The target is a bacterial DUF2237 domain-containing protein.

Target sequence: MAELNVLGGPLEPCGTDPMTGFYRDGCCSTGPQDIGRHTICAVVTAEFLEHQRSIGNDLSTPMPQYRFPGLEPGDRWCVTAANWLRAYQDGYASPVVLACTHERTLDVVPIEALRENAVDVPDDLGDL

Starting antibody Fv, numbered sequentially along each chain: VH: EVTLKESGPALVKPTQTLTLTCTFSGFSLSSHLIRIGWIRQPPGKALEWLANIYYDDEKYYNPSLKNRLTISKDTSKNQVVLTMTNMDPVDTATYYCARFYAASFDVWGQGTMVTVSS VL: DIQMTQSPSSLSASVGDRVTITCLASEDVEYIIAWYQQKPGKAPKLLIYAANFLQSGVPSRFSGSGSGTDYTLTISSLQPEDFATYYCQQLDGGTGTFGGGTKVEIK

The structures and binding effects described here may be plausible, but all are computed and none is measured.

Trial 1 makes two CDR-H1 mutations, VH H32W and R35Y, and ranks far worse than the starting design, which remains the incumbent. In that design, VH H32 rests against target loop residues L4 and G8, while VH R35 forms a salt bridge with D107 on a target helix. The variant cannot be placed reliably, so the lost charge and added bulk are only likely causes.

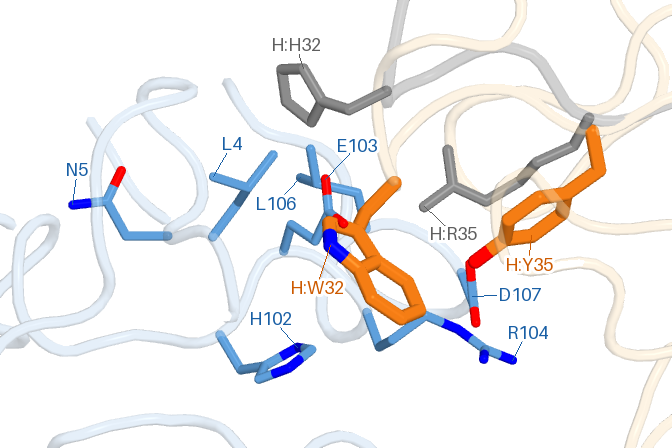
VH H32W and R35Y, laid onto the incumbent's pose near target L4 and D107, with old side chains gray, new ones orange and target residues blue. Each close-up shows one of several predicted models, with close polar atoms joined by dashes; the discussion ignores those that don't recur across predictions.

Trial 2 puts small residues at the same positions, VH H32S and R35A, and computed binding goes down sharply. Again there is no dependable pose. Since small and large replacements both fare badly, losing the arginine's pairing with target D107 is a better shared explanation than crowding.

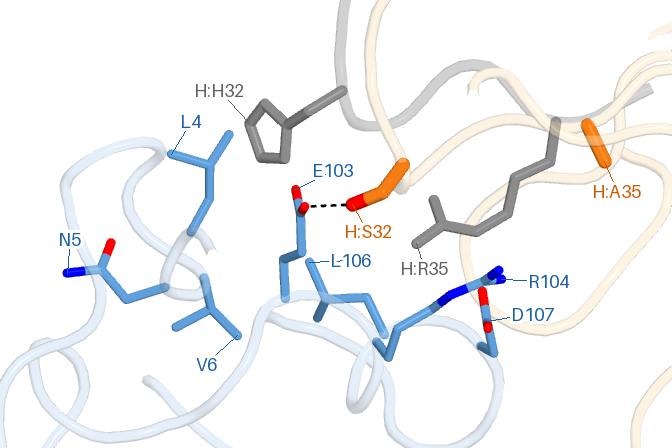
VH H32S and R35A near target L4, E103 and D107.

Trial 3 combines VH Y60D in CDR-H2 with VL A51D in CDR-L2, and scores below the incumbent. VH Y60 only grazes target R104, and VL A51 has no consistent partner. With the variant's placement uncertain, these sparse contacts do not explain the decline.

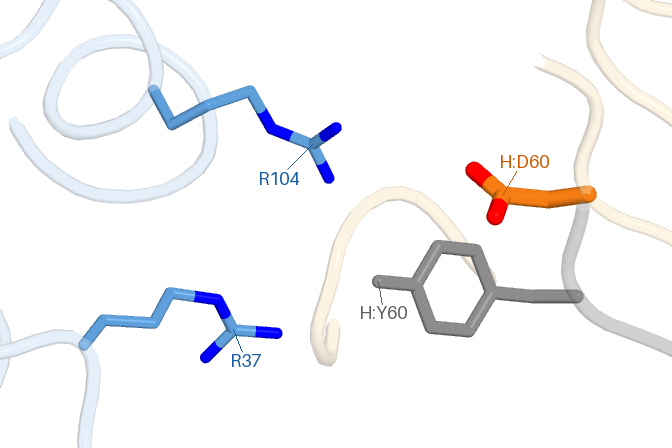
VH Y60D beside target R37 and R104.

Trial 4, VH R35T with VH A103N in CDR-H3, is strongly disfavored by the calculation. Both original residues engage target D107, the arginine by charge and the alanine by a hydrogen bond between backbones. Threonine cannot keep the salt bridge, and asparagine may disturb the close backbone approach, but no trustworthy pose is available to check this.

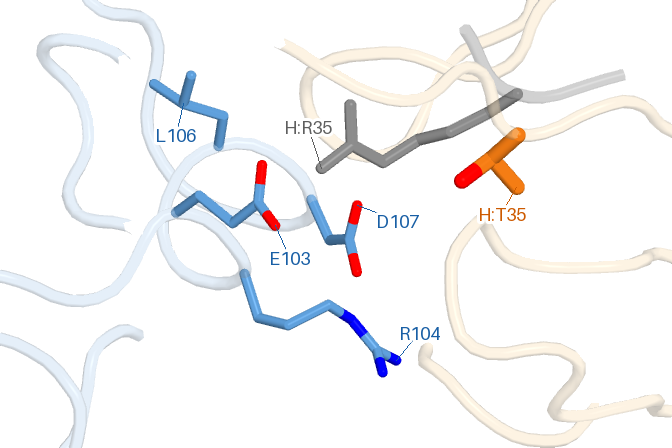
VH R35T near target E103, R104, L106 and D107.

Trial 5 pairs VH H32F with VH Y55S in CDR-H2 and ranks better, becoming the incumbent. VH F32 keeps the contacts with target L4 and G8 and also reaches L7, suggesting that a nonpolar ring suits this leucine-bearing stretch. VH S55 gives up the tyrosine's packing against target E103 but still hydrogen-bonds to it, so a small hydroxyl side chain appears sufficient. Either mutation could account for the gain.

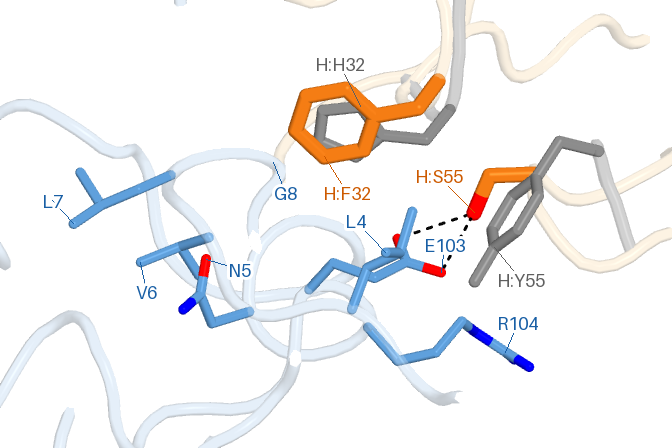
VH H32F and Y55S with target L4, L7, G8 and E103.

In trial 6, VH L33Y in CDR-H1 accompanies VH Y60D, and the pair scores far below the incumbent. VH L33 lightly brushes target E103 and L106, while VH Y60 now hydrogen-bonds to target R37. The variant has no reliable pose. Aspartate may be too short to replace that bond, or tyrosine too large for position 33.

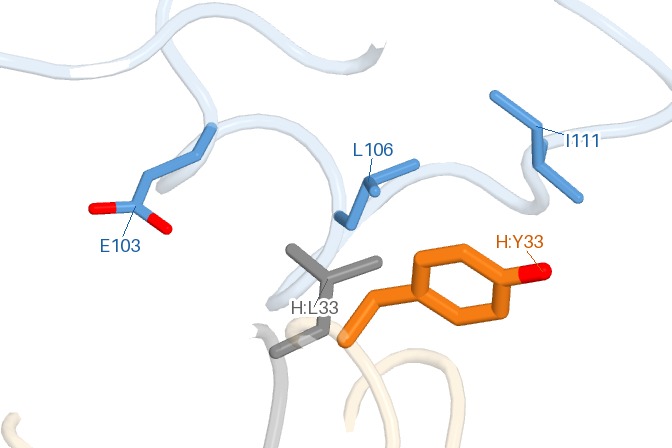
VH L33Y near target E103, L106 and I111.

Trial 7 adds positive charges to CDR-H1 through VH L29R and L33K, and computed binding goes down. Position 29 has no lasting target contact before or after, and VH K33 loses the leucine's faint contacts without pairing with target E103. VH R35 also stops packing against target L106. New contacts elsewhere, including a salt bridge from VL D28 to target R86, do not compensate. The leucines may help to shape their loop.

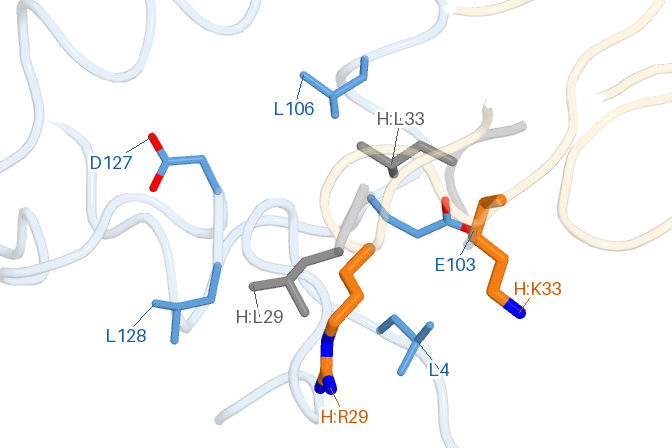
VH L29R and L33K with target L4, E103, L106 and D127.

Trial 8 introduces VH D56Q in CDR-H2 and VL G93Y in CDR-L3, and ranks worse. Glutamine removes an awkward approach between VH D56 and the similarly charged target E103, but sacrifices the salt bridge and packing with target R104. VL Y93 lies against target R37, which glycine hardly reaches, while VH R35 loses its packing with target L106. The lost interactions probably outweigh the gains.

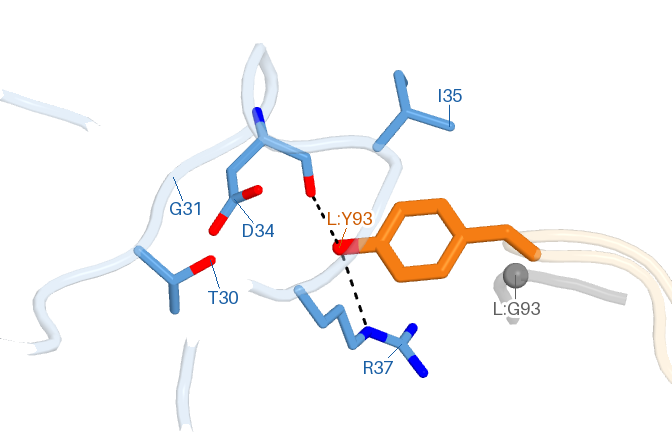
VL G93Y near target D34, I35 and R37.

Trial 9, VL E30G in CDR-L1 with VL F53M in CDR-L2, is favored by the calculation, and both mutations carry forward. Glycine gives up only a glancing contact with target A82. Where VL F53 covers target helix residues Y88 and Q89, methionine keeps just Q89, and elsewhere VH E58 settles against target P32. A small shift in the Fv's seating may help, but the local contacts do not explain the improvement.

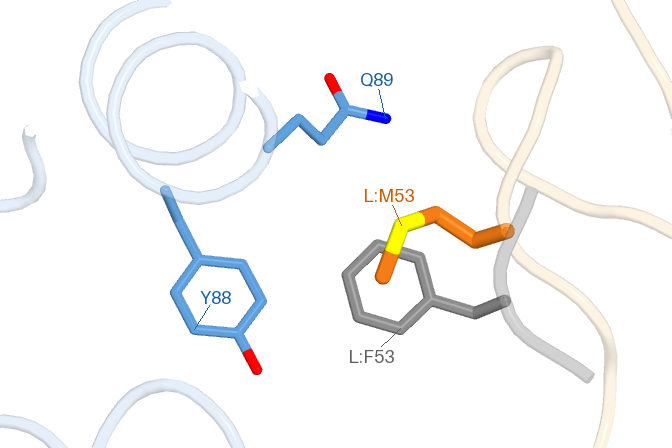
VL F53M beside target Y88 and Q89.

With VH F32T and S55H, trial 10 ranks far worse than the incumbent. Threonine loses the ring's hold on target L4, L7 and G8, whereas VH H55 keeps the hydrogen bond to target E103 and adds packing there. VL gains contacts with target Y88 and Q89, and VH E58 leaves target P32. The vacated nonpolar patch is the most evident cost, though the histidine may contribute.

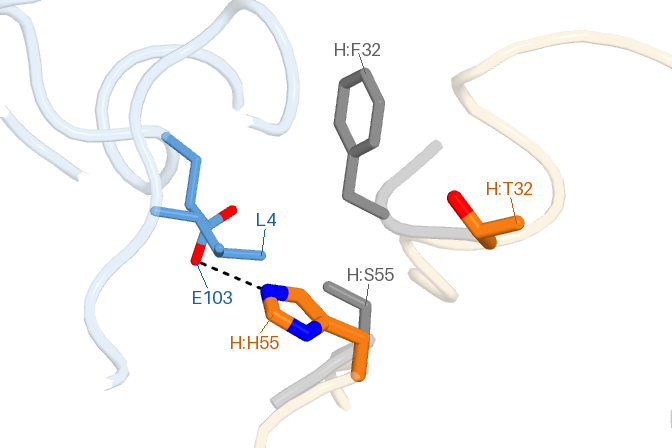
VH F32T and S55H near target L4 and E103, with the old binder laid onto the new pose.

Trial 11 makes VH F32H and R35G, and computed binding goes down steeply. In the incumbent, VH R35 forms salt bridges with target E103 and D107 and hydrogen-bonds to the E103 backbone. Glycine has no side chain to do this work, and the variant's pose is unresolved. Histidine at position 32 is compatible with the starting interface, so suspicion falls mainly on the missing arginine.

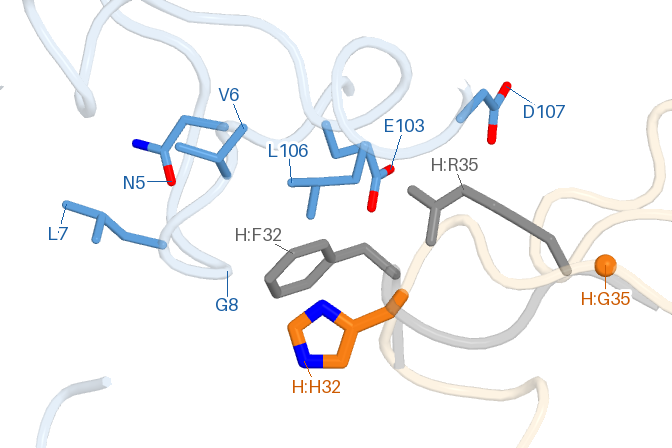
VH F32H and R35G with target L7, G8, E103 and D107.

Trial 12 couples VH F32H with R35W and scores far below the incumbent. No convincing pose emerges. Tryptophan offers bulk and a hydrogen-bond donor but no positive charge for target E103 and D107, which suggests that filling the arginine's space is not enough.

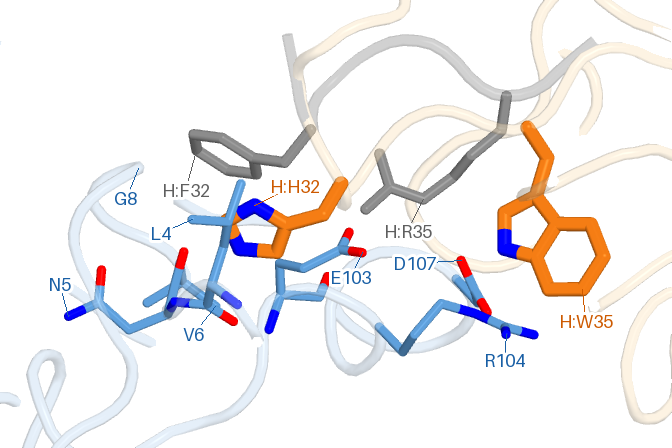
VH F32H and R35W, laid onto the incumbent's pose near target L4, G8, E103 and D107.

In trial 13, CDR-H3 takes VH F100W and A103S, and computed binding goes up, making this the incumbent. Tryptophan preserves the packing against target D107 and adds a hydrogen bond to its backbone, which phenylalanine's ring cannot donate. Serine retains the main-chain bond to target D107 and adds a bond to the backbone of target V108. VH R35 also gains packing against target D107. Both mutations seem to satisfy backbone groups while preserving existing contacts, though their separate shares are unknown.

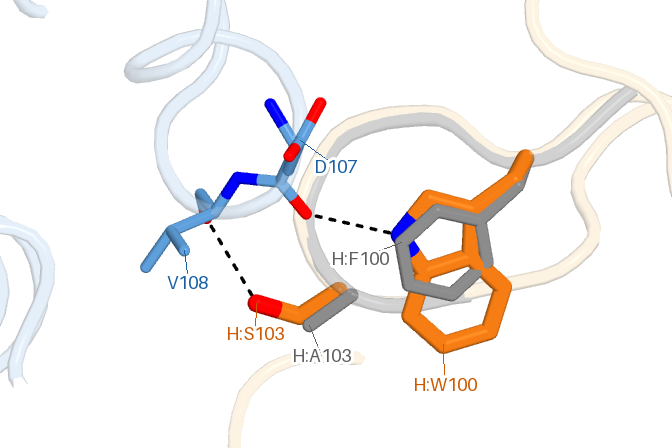
VH F100W and A103S with target D107 and V108.

Trial 14 restores two starting residues through VH S103A and VL M53F, and is disfavored by the calculation. Alanine keeps the main-chain bond to target D107 but loses the bond to V108, while phenylalanine trades target Q89 for Y88 and P110. VH R35 loses its packing against target D107. Gains from VL D28 and Y31, at target R86 and D90 respectively, do not make up the difference. The result fits a useful role for the serine, the methionine or both.

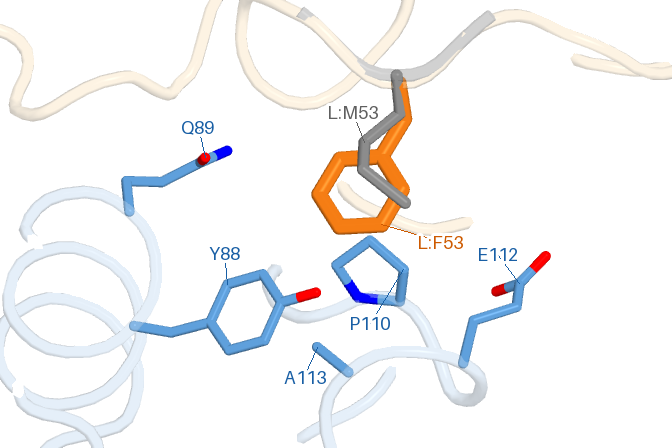
VL M53F near target Y88, Q89 and P110, with the old binder laid onto the new pose.

The best design overall comes from trial 13 and ranks far better than the start, with a confidently predicted interface. It carries VH H32F, Y55S, F100W and A103S, plus VL E30G and F53M.

Its sequence: VH: EVTLKESGPALVKPTQTLTLTCTFSGFSLSSFLIRIGWIRQPPGKALEWLANIYSDDEKYYNPSLKNRLTISKDTSKNQVVLTMTNMDPVDTATYYCARWYASSFDVWGQGTMVTVSS VL: DIQMTQSPSSLSASVGDRVTITCLASEDVGYIIAWYQQKPGKAPKLLIYAANMLQSGVPSRFSGSGSGTDYTLTISSLQPEDFATYYCQQLDGGTGTFGGGTKVEIK

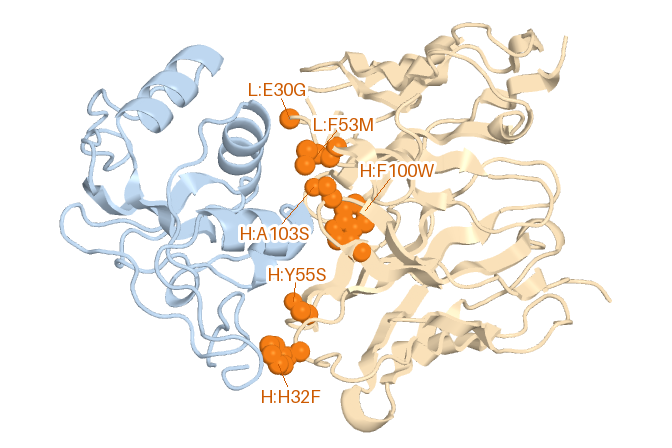
The whole final complex, with the target pale blue, the binder pale orange and side chains that differ from the start as orange spheres.

The predictions favor a binder built around the target's helical stretch from E103 to V108. Its charges are met by arginine at VH 35, facing target E103 and D107, and by acidic residues at VH 56 and 58, facing target R104. VH Y54 packs alongside, and a small hydroxyl at VH 55 suffices for target E103. The target backbone is also a partner: VH Y101, A102 and S103 bond to it at I111, L106 and D107, and the favored pairing of tryptophan at VH 100 with serine at VH 103 adds side-chain donors.

Around this center, the calculation prefers designs with a nonpolar ring at VH 32 for target L4 and G8, leucines at VH 29 and 33, and tyrosine at VH 60 for target R37. VL Y31 and Y49 cover target R86 and P110, while the VL A50 backbone, polar N52 and flexible M53 meet target Q89.

The clearest change to avoid is replacing VH R35, since every variant lacking it ranks far worse. Designs that shrink VH 32, charge the CDR-H1 leucines, neutralize VH D56 or put aspartate at VH 60 are also disfavored. Because every trial changes two residues, each preference at a single position remains an inference.